Client: How does a nanobody grip a surface where greasy rings and prolines lie among lysines and glutamines? My target is the pyocin activator protein PrtN from Acinetobacter.

Target: MRNTSDIQLMLLEKYKHSPVILLETVLKDFFPHLNLSSAKKKAACQMLPFPVFKAEKSQKSPYLVNIFDLAKYLAKQSNLGTKDWENMNR

Starting nanobody: QVQLQESGGGLVQAGGSLRLSCAASGSTFSINGMGWYRQAPGKEREFVATIFDSGVTNYADSVKGRFTISRDNAKNTVYLQMNSLKPEDTAVYYCAVVTVIPGIIGGFEDYWGQGTQVTVSS

Modelled complex:
């Protein structure tokens, strides 16, 4: 099982030690089937599986994602996938 | 599958308070975020507040300072404390969660409760 700390270190290395990244980048790398327009609608009502925020209160300001929050999502995704495999093979 | 049960709605005078509860059952380990949404007659459903597993909270501007979202992880229950209620807060309040789909990167889905009526009289 992977823990959040290990995934966070991997993400920091991937994103050149930036602790905050654009939602667009997260979508490209981890949600390629979700288009930006649909993702922005979900972001506006906090219906993505991780929290998002903006640097300023502007419609034009991009949504941002904290690396730690993304790491928590990825860790949960990985661990639940492992549990399903173990249950199927009992 | 996640099932949601809201409670705590009712009729209250302007300036009053209510506390909504939403209990989650089923595959609750897959829940990453829980929140409240509301829909007044003839209007689109709108975001009210969310809380994520990380403790991060978000509020609609119209309720900031008056509403507080909190979560009891042991009970898989989210609460909405609504203070200084206004007639404009009258709506059906829905509990919703966002879950992670196991084994599918980028997979997530949402589940909704049946709603609880909140009516604020002037």
């Amino acid at each position: 099982m992977r823990n959040t700390s290990d995934i966070q270190l991997m993400l920091l290395e991937k994103y050149k030690h930036s602790p905050v990244i654009l939602l667009e980048t997260v979508l490209k790398d981890f949600f390629p089937h979700l288009n930006l327009s649909s993702a922005k609608k979900k972001a506006a009502c906090q219906m993505l599986p991780f929290p998002v925020f903006k640097a300023e209160k502007s419609q034009k300001s991009p949504y941002l994602v904290n690396i730690f929050d993304l790491a928590k999502y990825l860790a949960k995704q990985s661990n639940l996938g492992t549990k399903d495999w173990e249950n199927m093979n009992r | 599958q996640v099932q949601l049960q809201e409670s705590g709605g009712g009729l209250v005078q302007a300036g009053g308070s209510l506390r909504l509860s939403c209990a989650a059952s089923g595959s609750t380990f897959s829940i990453n975020g829980m929140g409240w949404y509301r829909q007044a007659p003839g209007k689109e459903r709108e975001f009210v507040a969310t809380i994520f597993d990380s403790g991060v909270t978000n509020y609609a501007d119209s309720v900031k300072g008056r509403f507080t979202i909190s979560r009891d992880n042991a009970k898989n229950t989210v609460y909405l404390q609504m203070n200084s209620l206004k007639p404009e807060d009258t709506a059906v309040y829905y509990c919703a969660v966002v879950t992670v789909i196991p084994g599918i990167i980028g997979g997530f889905e949402d589940y909704w409760g049946q709603g609880t009526q909140v009516t604020v009289s002037s």

Consultant: It has to cover the nonpolar patches while giving the polar groups partners. Every structure and outcome here comes from a computer prediction, with no laboratory measurement behind it. Numbering runs sequentially along each chain, without an antibody scheme. Substituted residues are always the nanobody's, and the partners they contact are the target's.

Client: What happens with Phe52Gly in CDR2 and Ile105Ser in CDR3?

Consultant: Predicted affinity falls sharply, and the model cannot place the nanobody reliably. Phe52 lies against Phe50 and Pro51, while Ile105 only grazes the target. Losing the aromatic ring is a plausible cause, but the two changes cannot be separated.

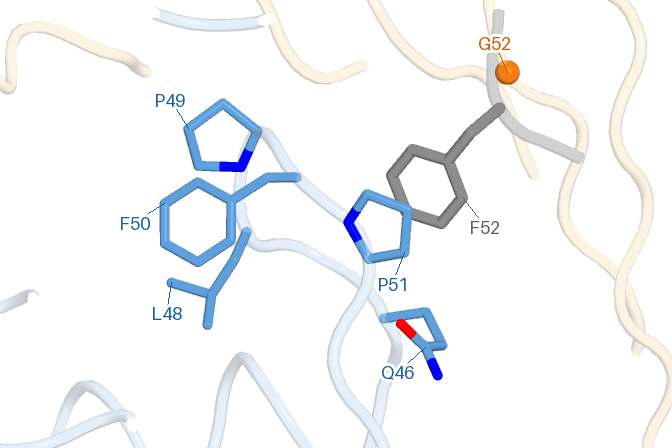
Phe52Gly near target Phe50 and Pro51, with the old side chain gray, the new one orange and target residues blue. Dashes in these pictures mark polar contacts in a single prediction; only those that persist from model to model count as bonds in the text.

Client: And Val100Ile with Ile101Leu, in CDR3?

Consultant: Predicted binding is about level with the start. Ile100 keeps valine's contacts with Tyr73, Gln77 and Leu80 and adds Lys76, though the nanobody's Asn32 loses its hydrogen bond to that lysine. Position 101 binds Gln77 through its backbone, which leucine does too.

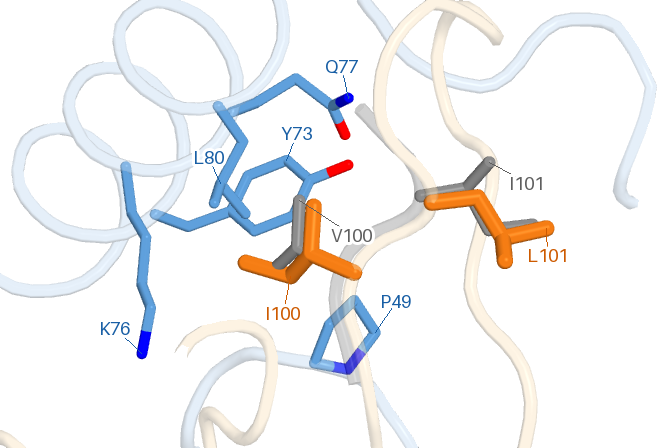
Val100Ile and Ile101Leu with target Tyr73, Lys76, Gln77 and Leu80.

Client: What about Asp53Lys in CDR2?

Consultant: It is predicted to impair binding. Aspartate forms a salt bridge with Lys76, whereas lysine puts positive charge beside positive charge. Trading attraction for repulsion probably explains the loss.

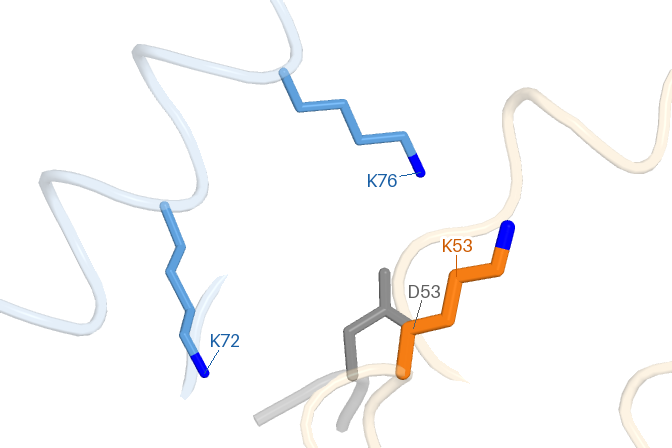
Asp53Lys beside target Lys72 and Lys76.

Client: How does Pro102Lys do in CDR3?

Consultant: The predicted effect is neutral. Proline rests on Leu80 and Asp84; lysine gives up Leu80 but forms a salt bridge with Asp84. The gain and loss may cancel.

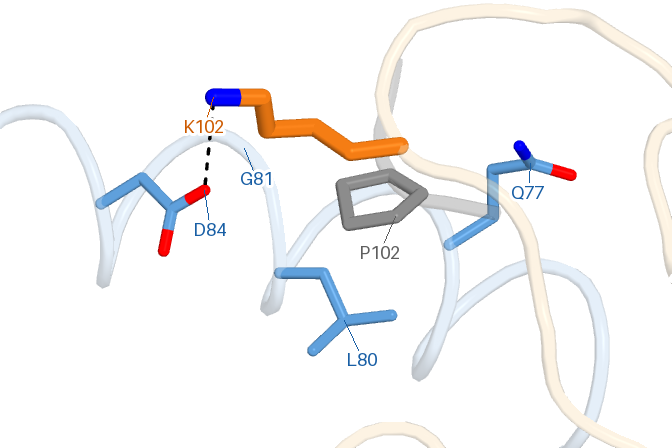
Pro102Lys near target Leu80 and Asp84.

Client: And Ile105Asn?

Consultant: It comes out behind in the prediction. Isoleucine brushes Phe30, His33, Tyr73 and Gln77, but asparagine only skims Leu34, and the nanobody's Ile104 loses its backbone hydrogen bond to Gln77. A polar side chain may seat this loop differently.

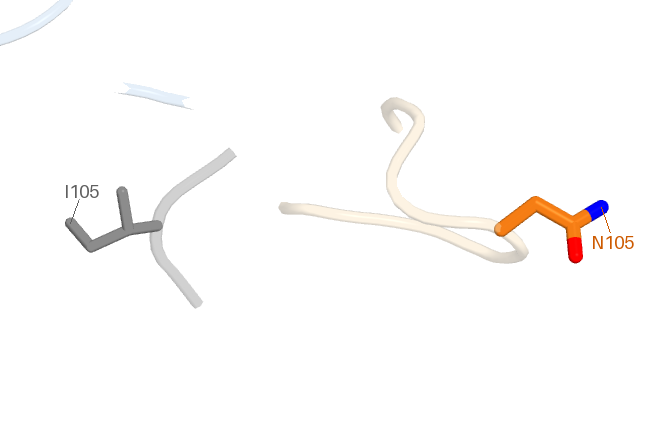
Ile105Asn, with the old binder laid onto the new pose and no target residue near enough to draw.

Client: What about Val56Leu in CDR2 with Val98Gly in CDR3?

Consultant: The pair is computed to be unfavorable, with no dependable binding pose. Val56 normally touches Pro51, and Val98 covers Met47 and Pro49. Glycine would leave that greasy patch bare, though neither substitution is isolated.

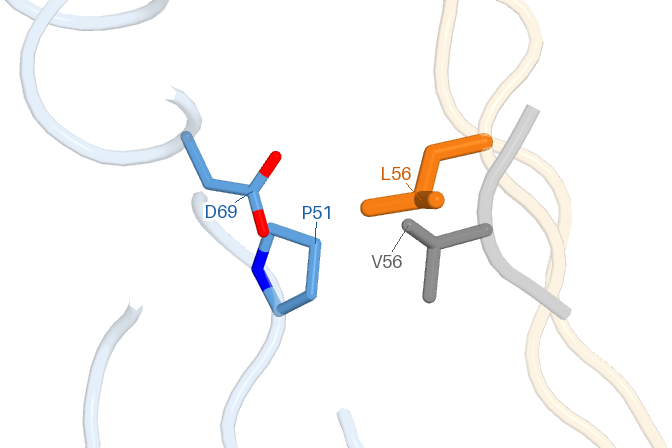
Val56Leu near target Pro51 and Asp69.

Client: And Val56Tyr alone?

Consultant: Predicted affinity holds steady. Tyrosine sits on Pro51 as valine does, so there appears to be room for bulk. In CDR3, Gly107 gains a backbone hydrogen bond to Tyr73, while Pro102 loses contact with Asp84.

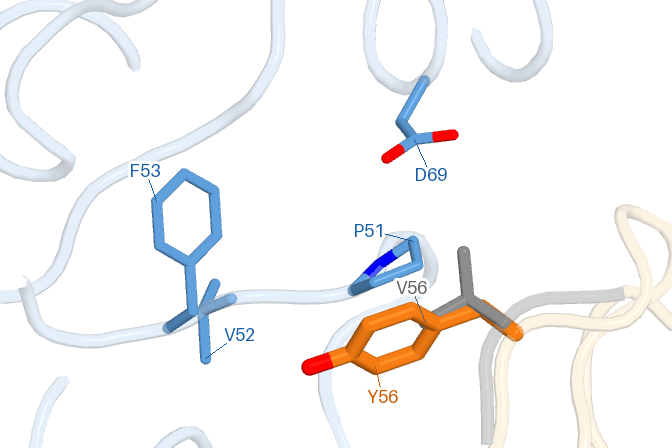
Val56Tyr with target Pro51, Val52, Phe53 and Asp69.

Client: How about Asn58Trp in CDR2 with Gly103Arg in CDR3?

Consultant: The prediction is essentially unchanged. Tryptophan sacrifices asparagine's hydrogen bond to Gln46 but spreads across Gln46, Pro51, Val52 and Phe53. Arginine hydrogen-bonds to the backbone of Gly81, which glycine hardly reaches. More contact does not guarantee higher predicted affinity.

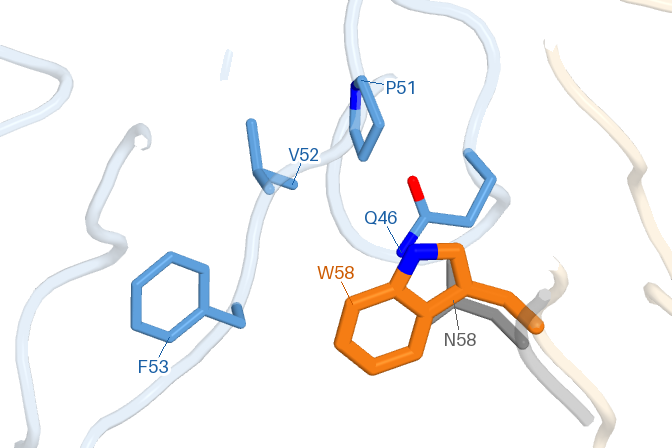
Asn58Trp with target Gln46, Pro51, Val52 and Phe53.

Client: What do Ile31Phe in CDR1 and Gly106Pro in CDR3 do?

Consultant: They come out far behind in the prediction, and the pose becomes uncertain. Both original residues make backbone hydrogen bonds, Ile31 to Lys76 and Gly106 to His33 and Tyr73. Proline lacks an amide hydrogen and restricts the backbone, so it is a suspect, but phenylalanine's bulk could also matter.

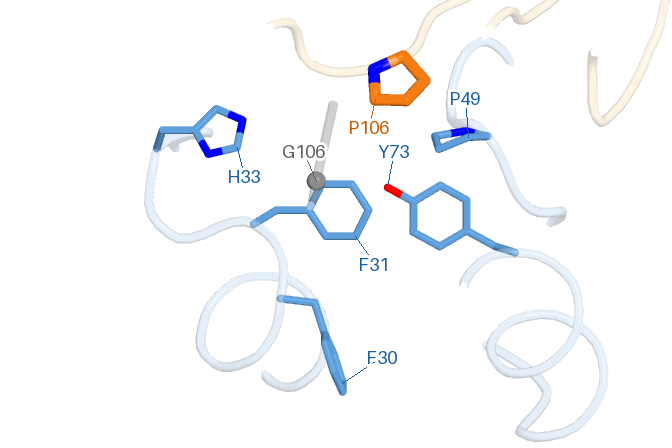
Gly106Pro, laid onto the earlier design's pose, near target Phe30, Phe31, His33 and Tyr73.

Client: And Asn58Tyr with Phe108Thr in CDR3?

Consultant: The predicted effect is negative. Tyr58 trades the Gln46 hydrogen bond for one to Val52's backbone and lies against Gln46 and Pro51. Phe108 nestles among Phe31, Leu34, Lys42, Leu48 and Pro49, of which threonine reaches only Pro49. Emptying that largely hydrophobic pocket seems the likelier cause.

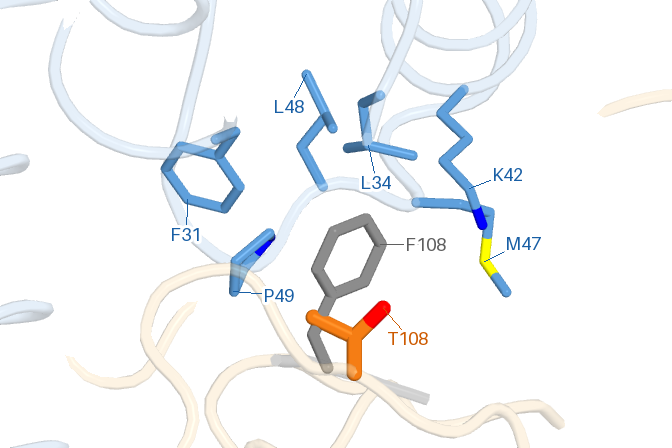
Phe108Thr among target Phe31, Leu34, Lys42, Leu48 and Pro49.

Client: What about Phe29Asp and Gly33Arg, in CDR1?

Consultant: Predicted affinity rises, making this the best design so far, and both carry forward. Phe29 only glances off Lys76 and Leu80, whereas aspartate forms a salt bridge with Lys83. Gly33 has no lasting contact, but arginine hydrogen-bonds to Gln46's side chain and the backbones of Gln46 and Leu48. Some neighboring contacts go, including the bond from the nanobody's Asn32 to Lys76. Either new polar pairing could account for the gain.

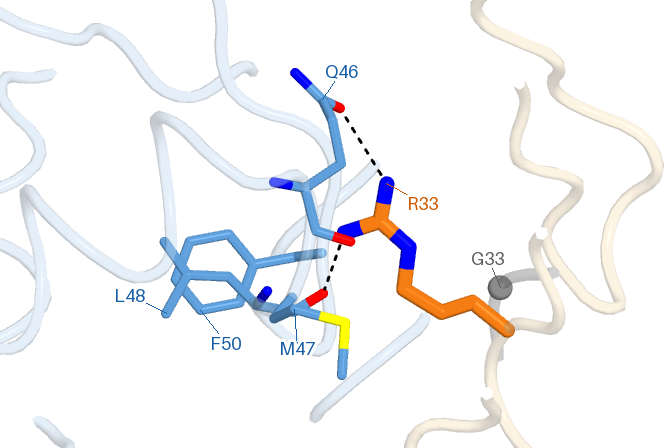
Gly33Arg with target Gln46, Met47, Leu48 and Phe50.

Client: On that design, how do Asn32Trp in CDR1 and Pro102Ile fare?

Consultant: They are predicted to impair binding severely, leaving no trustworthy pose. Asn32 touches Pro49 and hydrogen-bonds to its backbone, and Pro102 rests on Leu80 and Asp84. Tryptophan may be too large here, but isoleucine could share the blame.

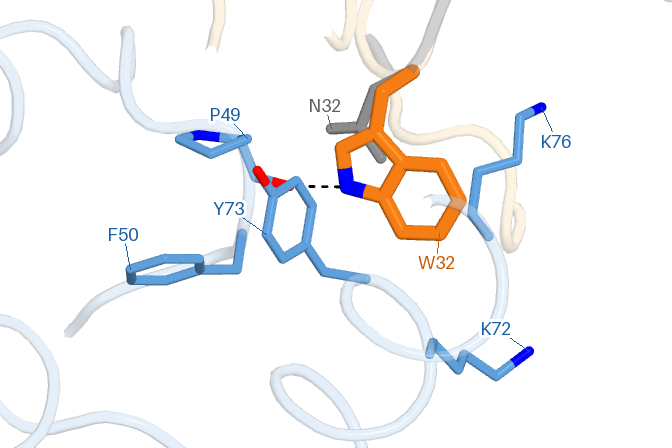
Asn32Trp near target Pro49, Phe50, Tyr73 and Lys76.

Client: And Asp53Trp with Ile105Pro?

Consultant: Predicted affinity falls. Tryptophan leans on Lys76 without replacing the salt bridge, and proline loosens isoleucine's contact with Phe30. The lost charge pairing would fit the Asp53Lys result, though this design cannot establish it.

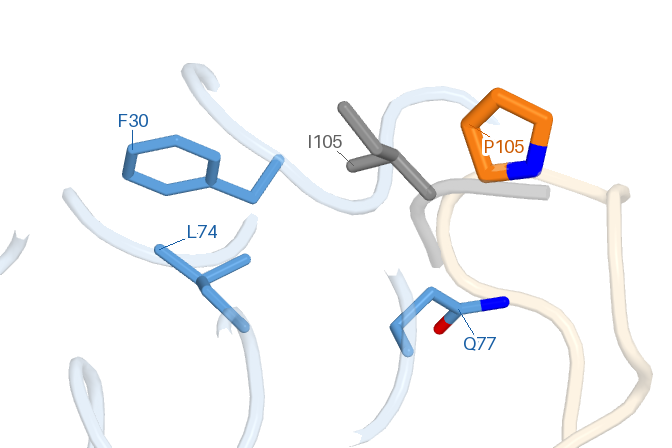
Ile105Pro near target Phe30, Leu74 and Gln77.

Client: What about Val100Ile with Ile105Pro?

Consultant: This pair comes out ahead in the prediction, and both join the best design so far. Ile100 again adds Lys76 to valine's contacts, while Pro105 only brushes Phe30 and Gln77. The nanobody's Asp29 gains a backbone hydrogen bond to Lys76, and its Ile104 loses one to Gln77. Fuller packing or a stiffer loop might help, but each substitution has appeared in another pair without benefit, so the contacts leave the cause open.

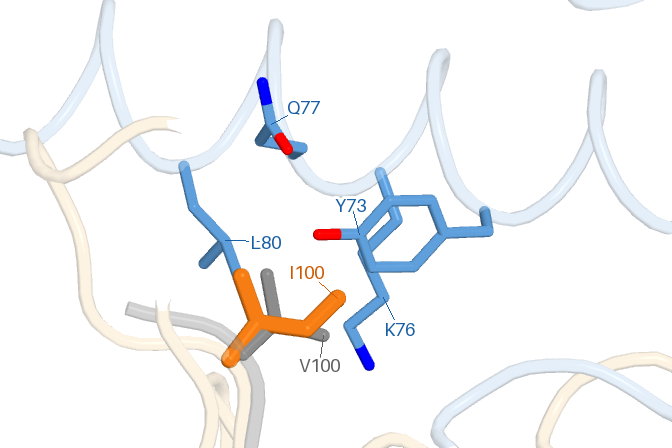
Val100Ile with target Tyr73, Lys76, Gln77 and Leu80.

Client: And Asn32Glu?

Consultant: It ties with the best design so far in the prediction. Glutamate keeps asparagine's contact with Pro49 and adds a salt bridge to Lys76. The nanobody's Asp53 already pairs with that lysine, so a second acid may add little.

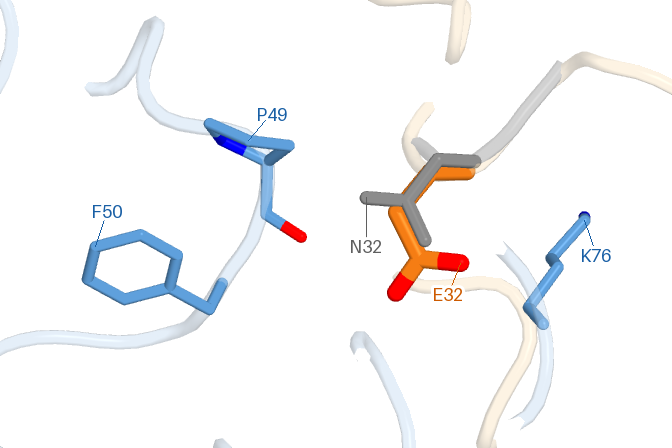
Asn32Glu with target Pro49, Phe50 and Lys76.

Client: How about Ser54Tyr in CDR2?

Consultant: It is computed to be favorable and is kept. Serine touches Lys72; tyrosine retains that contact and hydrogen-bonds to Asp69. Its ring probably lies along the lysine's hydrocarbon stem while carrying a hydroxyl farther than serine can.

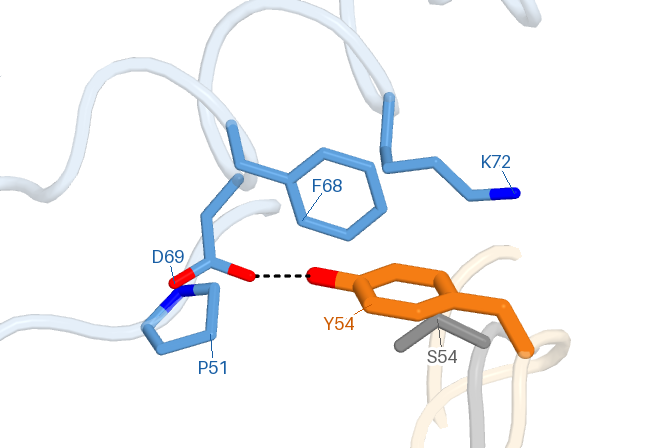
Ser54Tyr with target Pro51, Phe68, Asp69 and Lys72.

Client: Which design is best overall?

Consultant: That one, combining Phe29Asp, Gly33Arg, Ser54Tyr, Val100Ile and Ile105Pro. Its interface is confidently modelled, and it is predicted to bind far better than the start.

Final nanobody: QVQLQESGGGLVQAGGSLRLSCAASGSTDSINRMGWYRQAPGKEREFVATIFDYGVTNYADSVKGRFTISRDNAKNTVYLQMNSLKPEDTAVYYCAVVTIIPGIPGGFEDYWGQGTQVTVSS

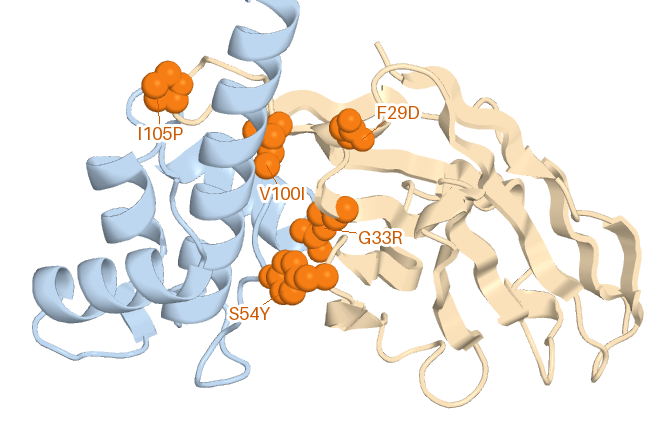
The final complex, with the target pale blue, the binder pale orange and side chains that differ from the start as orange spheres.

Client: So what does this target want?

Consultant: The predictions favor a nonpolar core: the nanobody's Phe52 on the target's Pro49 to Pro51, Val98 on Met47 and Pro49, Phe108 in the pocket by Phe31 and Leu48, and an aliphatic residue at 100 against Tyr73 and Leu80. Around it, they favor an acid at 53 for Lys76, tyrosine at 54 for Asp69 and Lys72, and, as a pair, Asp29 for Lys83 with Arg33 for Gln46 and the nearby backbone.

They disfavor lysine at 53 and asparagine at 105. On evidence from paired substitutions only, they also caution against shrinking 52, 98 or 108, tryptophan at 32 and proline at 106.